How does a small helical protein hold on to a surface where greasy side chains lie among charged and polar ones? It has to cover the hydrophobic groups without stranding a charge away from water. That was the problem posed by our target, a thioredoxin-like fold domain-containing protein from Paenibacillus.

The target's sequence: MHSVQEEKDHRRFLKQTIEHFKLGNYFPEELILLAKSDPVSFEWMRHTEHGTIVFLMSTGCSACNMDYAVSFMNSQPGFNYCILFEGSRESVEELRSELNPQVRIHRCETAKLQAQLNVNAVPYAIVLNKVGQAVGADIFDKIANLNRAAAPLIRVYHNLNPDK

The starting design, a 64-residue minibinder: GLEDLTLEQLFKLLDRLNRLQIDEAEKVANNGGINVKRFRRISEAFFYTLGYIQFLQRRKRAAQ

Co-folded model of the target and the binder:
Amino acid sequence: MHSVQEEKDHRRFLKQTIEHFKLGNYFPEELILLAKSDPVSFEWMRHTEHGTIVFLMSTGCSACNMDYAVSFMNSQPGFNYCILFEGSRESVEELRSELNPQVRIHRCETAKLQAQLNVNAVPYAIVLNKVGQAVGADIFDKIANLNRAAAPLIRVYHNLNPDK
Amino acid sequence: GLEDLTLEQLFKLLDRLNRLQIDEAEKVANNGGINVKRFRRISEAFFYTLGYIQFLQRRKRAAQ
């Protein structure tokens, strides 16, 4: 006899699955970050020395702890960083004033990013190699998840720079 | 499918998939574009398995 409860549990699992940026895919060359705005180019991510880590964050997200991202960026200064931040212009400018000026920050609507990146959660990190291909991607509600997602890139970096 | 495995078997499967994913990710990070189909298949299997384990754990906590 086929159980209705078993079928409902299977369907509930699928509905509750976090959607992830597909590993092995290239980060898009352009994104529309805000309604009625021109696309923003990310082609520079295809030509980096050590790769890029993209953070998707929102002021509307209680789990979004900027301290985890800041701590990681300070511990791994060899990578490029890009923050796609959903917030007011004032919040973005405050964040920019608190960070290394080399960190790229773009104001965005996370709903538009969800459609273009197939990511349905924040805070989220996408870890890209030097040609812009994803080698890690995960939520990072704790620093350990971010370290795990970035491990392939960190290992390659340390192999090339053993004294650092 | 995954519903046929015990939790112990699911953790062992996750550990195997994690090791395979890391090995392939390092190759892609190092050289770019090599054997991307294998990397994607392993990565999808890893995340699917992880999501299922997390679903089971959330369901267990909600039942307490």

Every structure and effect on binding described here was predicted by a model, and none should be taken as a laboratory result.

The binder had two helices joined by a loop. Helix 1 lay against the target's V135, P152, R155 and V156, while helix 2 ran from the target's loop around L23 to its helix around F13. Each mutant was made from the current lead, initially the starting design, and compared with it.

## Mutant F46Y

In helix 2 of the binder, F46 rested against the target's R148. Adding a hydroxyl to its ring was predicted to improve binding greatly, and this mutant became the current lead. Y46 itself held no lasting contact with the target, but the binder's E26 gained packing against target P152 and a salt bridge to R155. The benefit may have come indirectly, through the seating of helix 1; the contacts at position 46 did not explain it.

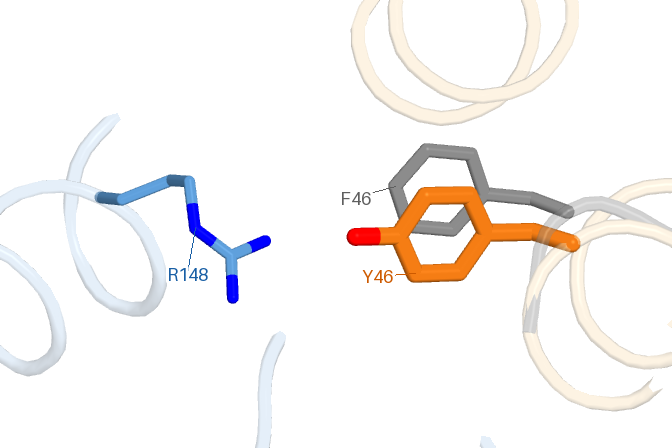
F46Y, with the old side chain in gray, the new one in orange and the target's R148 in blue. Dashes in these pictures mark polar contacts in a single prediction; the text goes by what most predictions agree on, which may be fewer bonds.

## Mutant E44Y

The binder's E44, also in helix 2, made a hydrogen bond to the target's H20 and a salt bridge to its K22. With tyrosine there, the design ranked lower. The ring only grazed target I18, so the likely cost was giving up well-matched polar interactions for almost no packing.

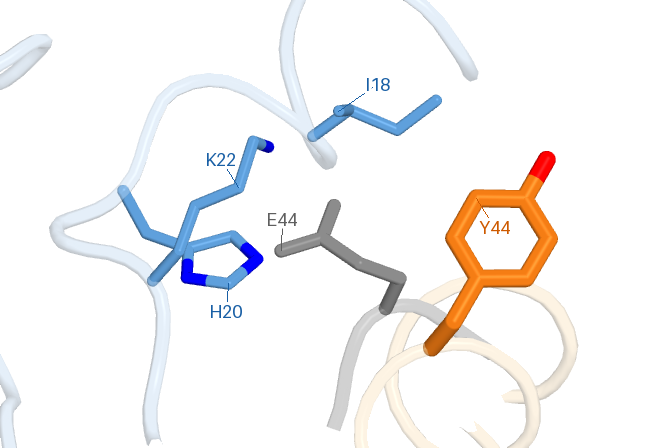
E44Y beside the target's I18, H20 and K22.

## Mutant E3H

Near the binder's N-terminus, the loop residue E3 brushed the target's H2 and H10. Histidine was predicted to be neutral and was not kept. It packed against both target histidines and made a backbone hydrogen bond to H2, but contacts from a presumably mobile chain end may be worth little.

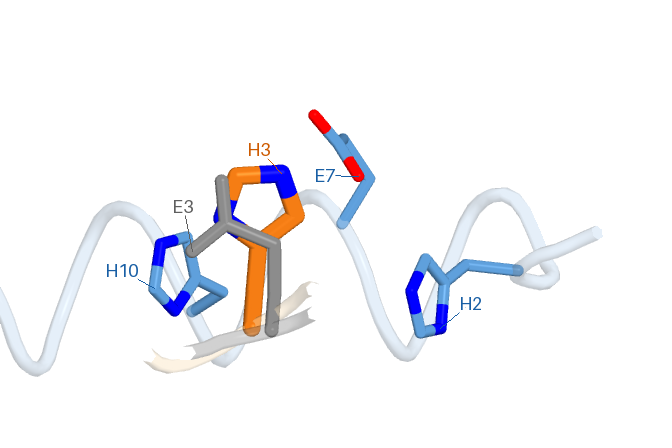
E3H with the target's H2, E7 and H10.

## Mutant Y48K

Y48, in the binder's helix 2, lay against the target's F13 and L14. The lysine mutant was expected to be a weaker binder. K48 found no stable partner, although the binder's V36 now packed against target G24. A flexible, charged side chain was probably a poor substitute for a ring on this hydrophobic patch.

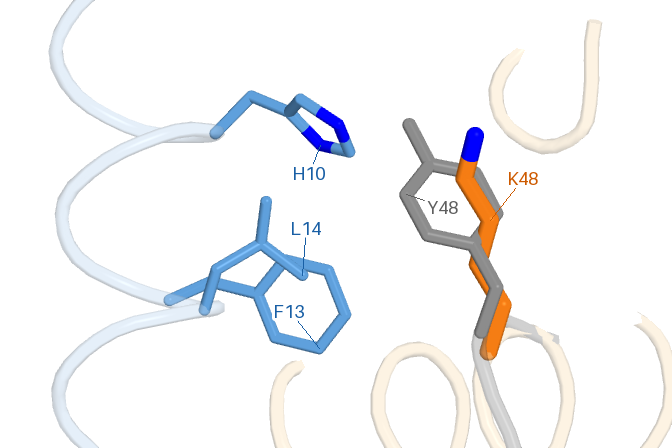
Y48K near the target's H10, F13 and L14.

## Mutant Y48E+F55I

Two helix 2 aromatics changed together: Y48, which covered the target's F13 and L14, and F55, which met its D9 and F13. The pair was predicted to be strongly deleterious. Neither new residue kept a steady hold, and the binder shifted, losing packing on target L23, G24 and P152 and bringing its R40 near the like-charged target K22. New hydrogen bonds elsewhere evidently did not compensate. Uncovering F13 was a plausible cause, though the two changes could not be weighed separately.

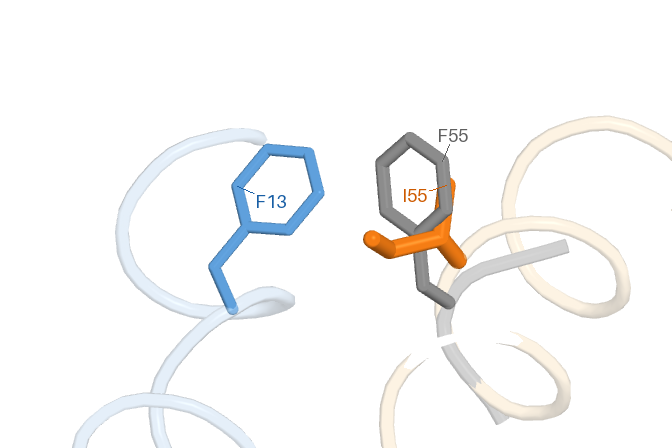
F55I and the target's F13, with the old binder laid onto the new pose.

## Mutant A25L+A29S

In helix 1, the binder's A25 touched target P152, and A29 nestled among target V135, P152, L153 and V156. This double mutant ranked far lower. It could not be placed reliably on the target, so there were no new contacts to read. Leucine may have crowded the interface, or serine may have put a hydroxyl into nonpolar surroundings.

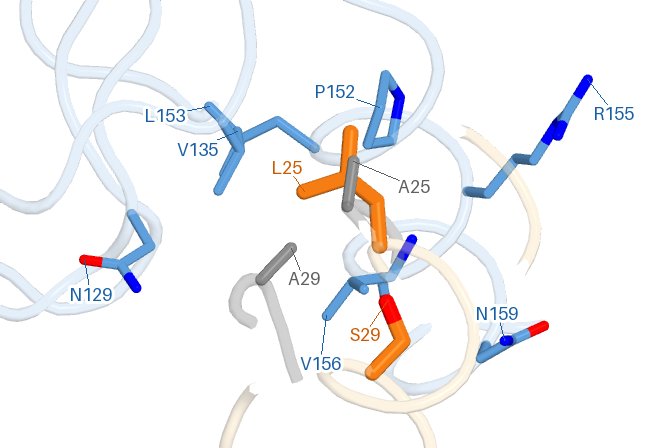
A25L+A29S laid onto the earlier design's pose, among target residues including V135, P152, L153 and V156.

## Mutant A25M

Here the binder's A25, against target P152, was changed alone. With methionine, the design was predicted to bind much more weakly. M25 reached the target's N129, V135, P152, L153 and V156, but the binder moved. Despite some new contacts elsewhere, its E26 stopped packing against target P152 and R155, and its Q21 left target L23. The long side chain seemingly pushed helix 1 out of its seat: touching more of a target need not mean fitting it better.

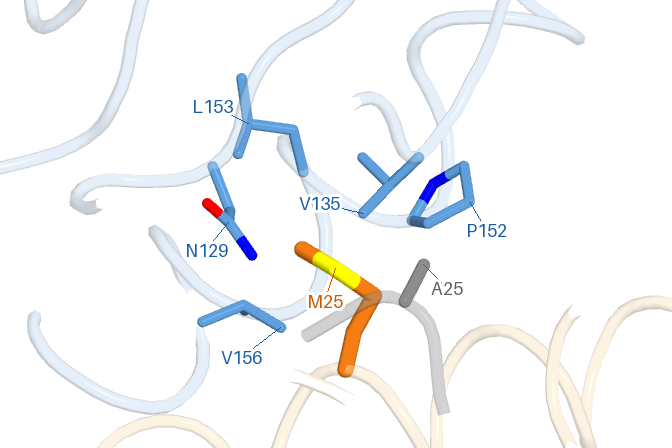
A25M with the target's N129, V135, P152, L153 and V156, the old binder overlaid on the new pose.

## Mutant N18I+A29L

The binder's N18, in helix 1, had no regular partner, whereas A29 faced the target's V135, P152, L153 and V156. Together these changes were predicted to impair binding severely. No dependable bound arrangement emerged. Leucine may have been too large for the space at position 29, but a contribution from N18I could not be excluded.

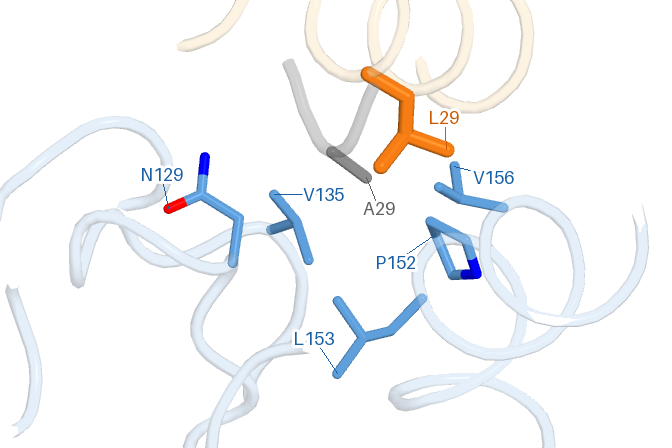
A29L placed on the earlier design's pose, with the target's N129, V135, P152, L153 and V156.

## Mutant A29V+V36Y

This mutant altered the binder's A29, in that same hydrophobic cluster, and its loop residue V36, which skimmed target G24 and Q133. It ranked lower than the current lead. V29 kept alanine's neighbors and Y36 remained marginal, while the binder's N18 gained packing on target R148 and its D23 a salt bridge to target R155. Branched valine may have fitted the tight site or the helix less well, although its effect was not isolated.

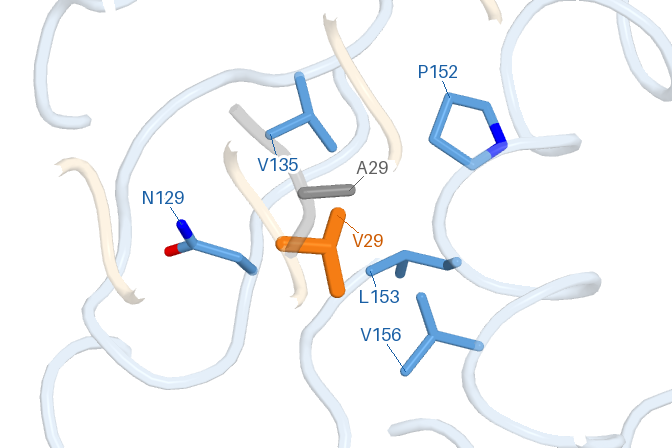
A29V among the target's N129, V135, P152, L153 and V156.

## Mutant Q54R

Q54, in the binder's helix 2, made only glancing contact with target I18. Arginine was predicted to be highly deleterious. Its positive charge sat close to the target's R148, suggesting repulsion as the reason. The binder's E26 also traded its packing on target P152 for a hydrogen bond to N159.

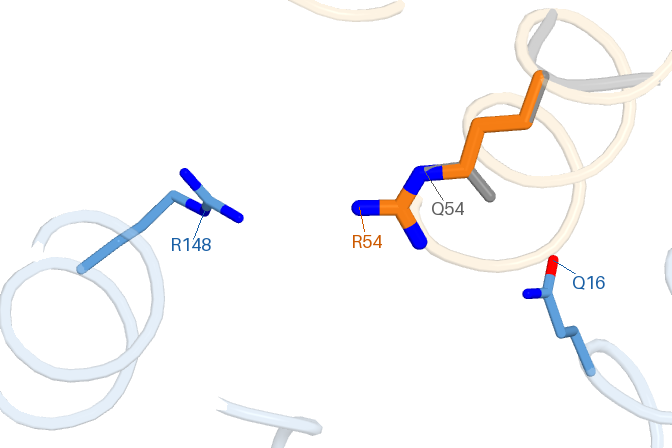
Q54R with the target's Q16 and R148, the old binder superposed on the new pose.

## Mutant Y46Q

The current lead's Y46 had no persistent contact with the target. With glutamine in its place, the design was expected to be a much weaker binder, and its position on the target became uncertain. Since phenylalanine and tyrosine both supported a defined complex, an aromatic ring here may help organize the binder. Direct contacts offered no explanation.

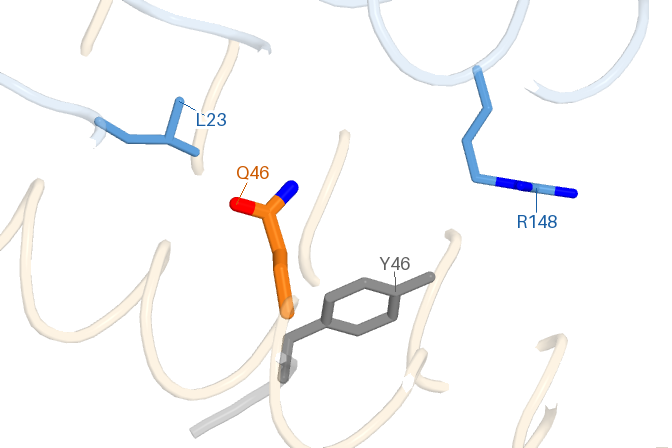
Y46Q with the target's L23 and R148.

## Mutant V36N+Y52M

The binder's V36 lightly touched target G24 and Q133, while Y52, in helix 2, hydrogen-bonded to target H10 and packed against H10 and F13. Changing both gave a design that ranked far lower, with no trustworthy placement on the target. Methionine offers neither a ring nor a hydroxyl, which could account for this, but the loop change may have mattered too.

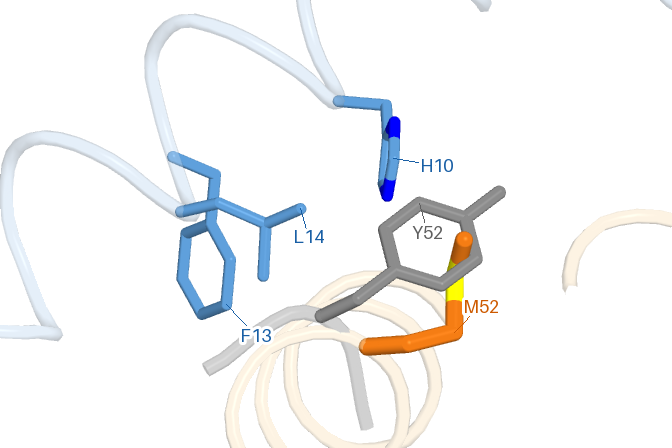
Y52M beside the target's H10, F13 and L14.

## Mutant G32P+R59E

G32, in the binder's connecting loop, skirted target N129, V131 and Q133; R59, late in helix 2, skirted target E6, D9 and H10. The pair was predicted to be beneficial, and both changes joined F46Y in the current lead.

P32 packed against target N129, K130 and V131. E59 formed a salt bridge with target R12, despite lying near the negative D9. The binder's F55 also gained packing on R12, and its R58 a hydrogen bond to target Q16. Proline may have stiffened the loop and glutamate anchored the helix end, but neither could be credited alone.

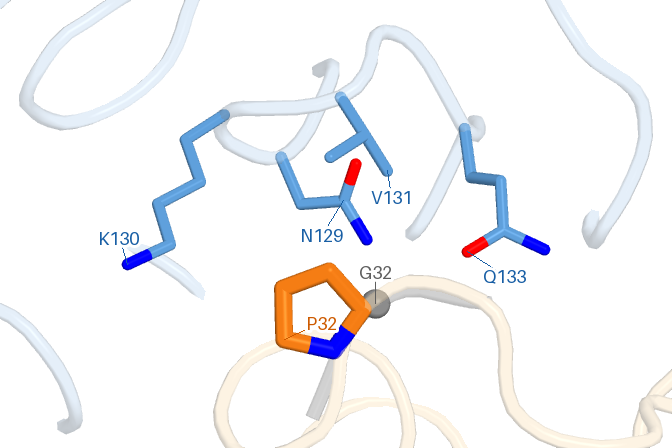
G32P with the target's N129, K130, V131 and Q133.

## Mutant R40K

Early in helix 2, the binder's R40 hydrogen-bonded to target N25. Lysine was predicted to be neutral, so arginine stayed. K40 preserved that bond and packed against target G24, while the binder's E44 lost contacts with target H20 and K22, and its Y48 with target L14. Gains and losses may have roughly cancelled.

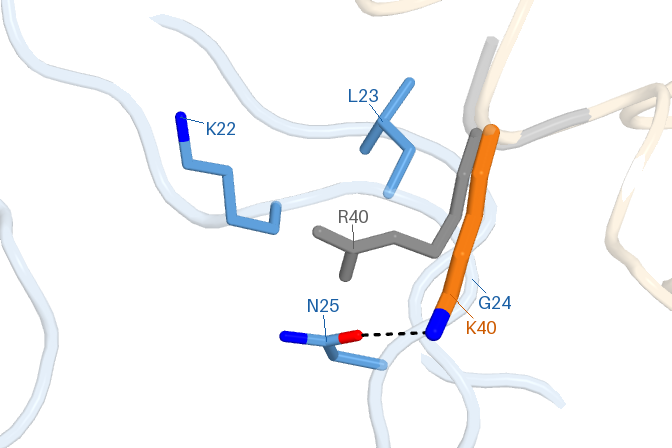
R40K alongside the target's K22, L23, G24 and N25.

## Mutant Q21M

The binder's Q21, in helix 1, leaned on target L23. The methionine mutant ranked about level with the current lead and was set aside. M21 met the same leucine, while the binder's Y48 and F55 slipped off target L14 and D9, respectively. Glutamine's methylene groups perhaps already supplied the useful packing.

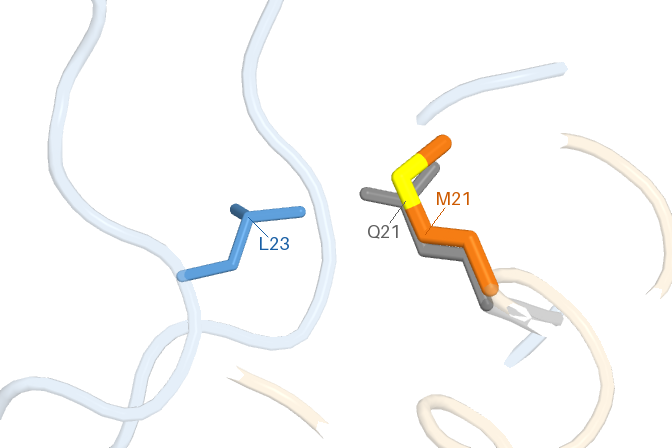
Q21M next to the target's L23.

## Mutant E3K

In the current lead, E3 rested on target H10. Reversing its charge left predicted binding essentially unchanged, and glutamate was retained. K3 made a salt bridge to target E7, packed against E7 and H10, and formed a backbone hydrogen bond to H2. As with histidine, extra contacts at this probably exposed end seemed to add little.

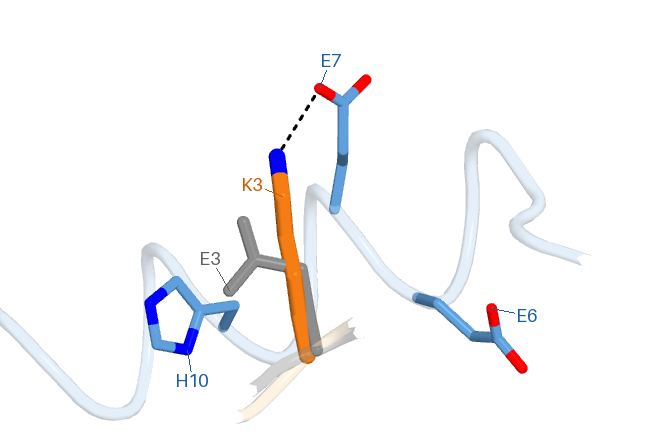
E3K with the target's E6, E7 and H10.

## Mutant R40D+Y48R

The binder's R40 hydrogen-bonded to target N25, and its Y48 to target H10 while also covering F13 and L14. This combination was predicted to impair binding. D40 found a salt bridge with target K22, but R48 made no lasting contact, and the binder's E44, Y52 and F55 each lost some packing. Removing the ring at 48 was a likely cause, consistent with Y48K, though R40D was never tested alone.

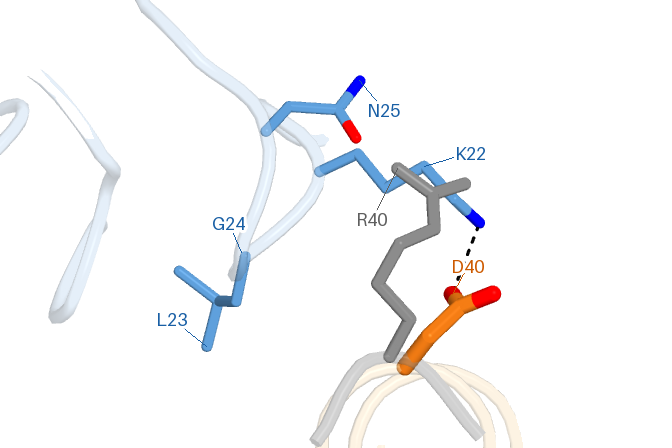
R40D near the target's K22, L23, G24 and N25.

## Mutant A25G

The methyl group of the binder's A25 sat against target P152. With glycine there, the design was predicted to bind more tightly, and it became the current lead. G25 only brushed target V135 and P152, but the binder's I22 now packed against A151 and P152, and its N18 against target R148. The binder's G33 lost its backbone hydrogen bond to target Q133, and its E44 and Y48 lost some packing. Glycine usually costs helix stability, yet here it may have let helix 1 settle closer, the converse of methionine.

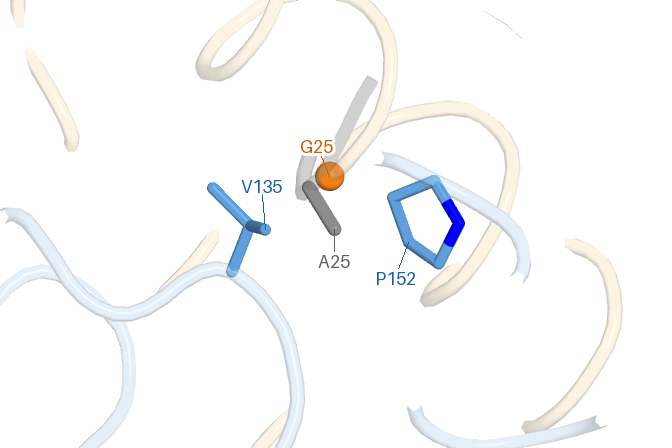
A25G facing the target's V135 and P152.

## Mutant Q21M+S43A

The binder's Q21 and S43 touched target L23 from different helices. Changing them together was predicted to be neutral, and neither change was kept. Both new side chains still met L23, and the binder's R40 gained a hydrogen bond to that leucine's backbone. A more hydrophobic rim apparently offered no net advantage.

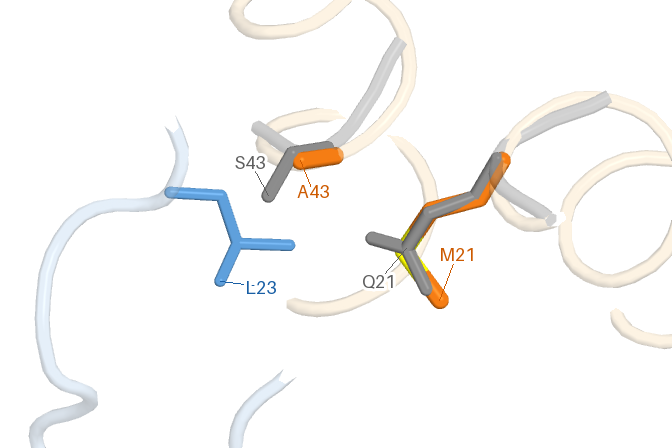
Q21M+S43A around the target's L23.

## The final design

The best design overall was F46Y+G32P+R59E+A25G. It ranked far higher than the start, and its interface was predicted with confidence.

Its sequence: GLEDLTLEQLFKLLDRLNRLQIDEGEKVANNPGINVKRFRRISEAYFYTLGYIQFLQREKRAAQ

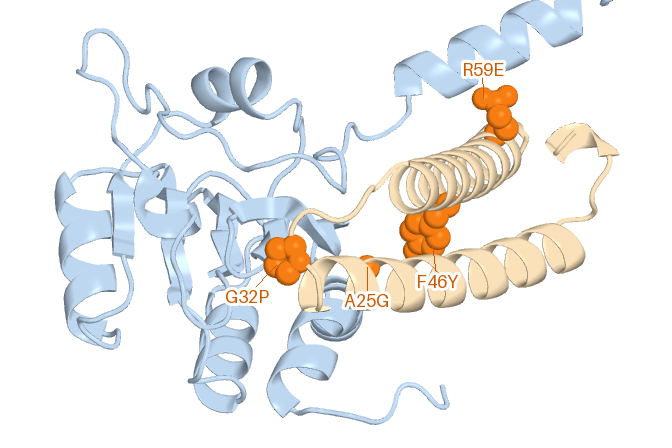
The whole final complex, with the target in pale blue, the binder in pale orange and side chains that differ from the start as orange spheres.

What, then, did this target want from a binder? Along helix 1, the predictions favored a close approach to the target's V135, P152 and V156, with glycine at binder position 25 and alanine at 29. Around these, the binder's I22 and V28 supplied hydrophobic packing, and its acidic D23 and E26 paired with target R155.

Along helix 2, they favored aromatic rings: F39 and F47 at target L23, and Y48, Y52 and F55 around target F13. Tyrosine was preferred at 46 even without a steady contact. At the edges, they favored glutamate at 44, arginine or lysine at 40 to reach target N25, and loop proline 32 together with glutamate 59. Binder positions 3, 21 and 43 tolerated the alternatives tried.

The predictions argued against bulk at binder position 25 and probably 29, a charged residue at 48, losing the ring at 46, and a positive charge at 54 beside the target's R148.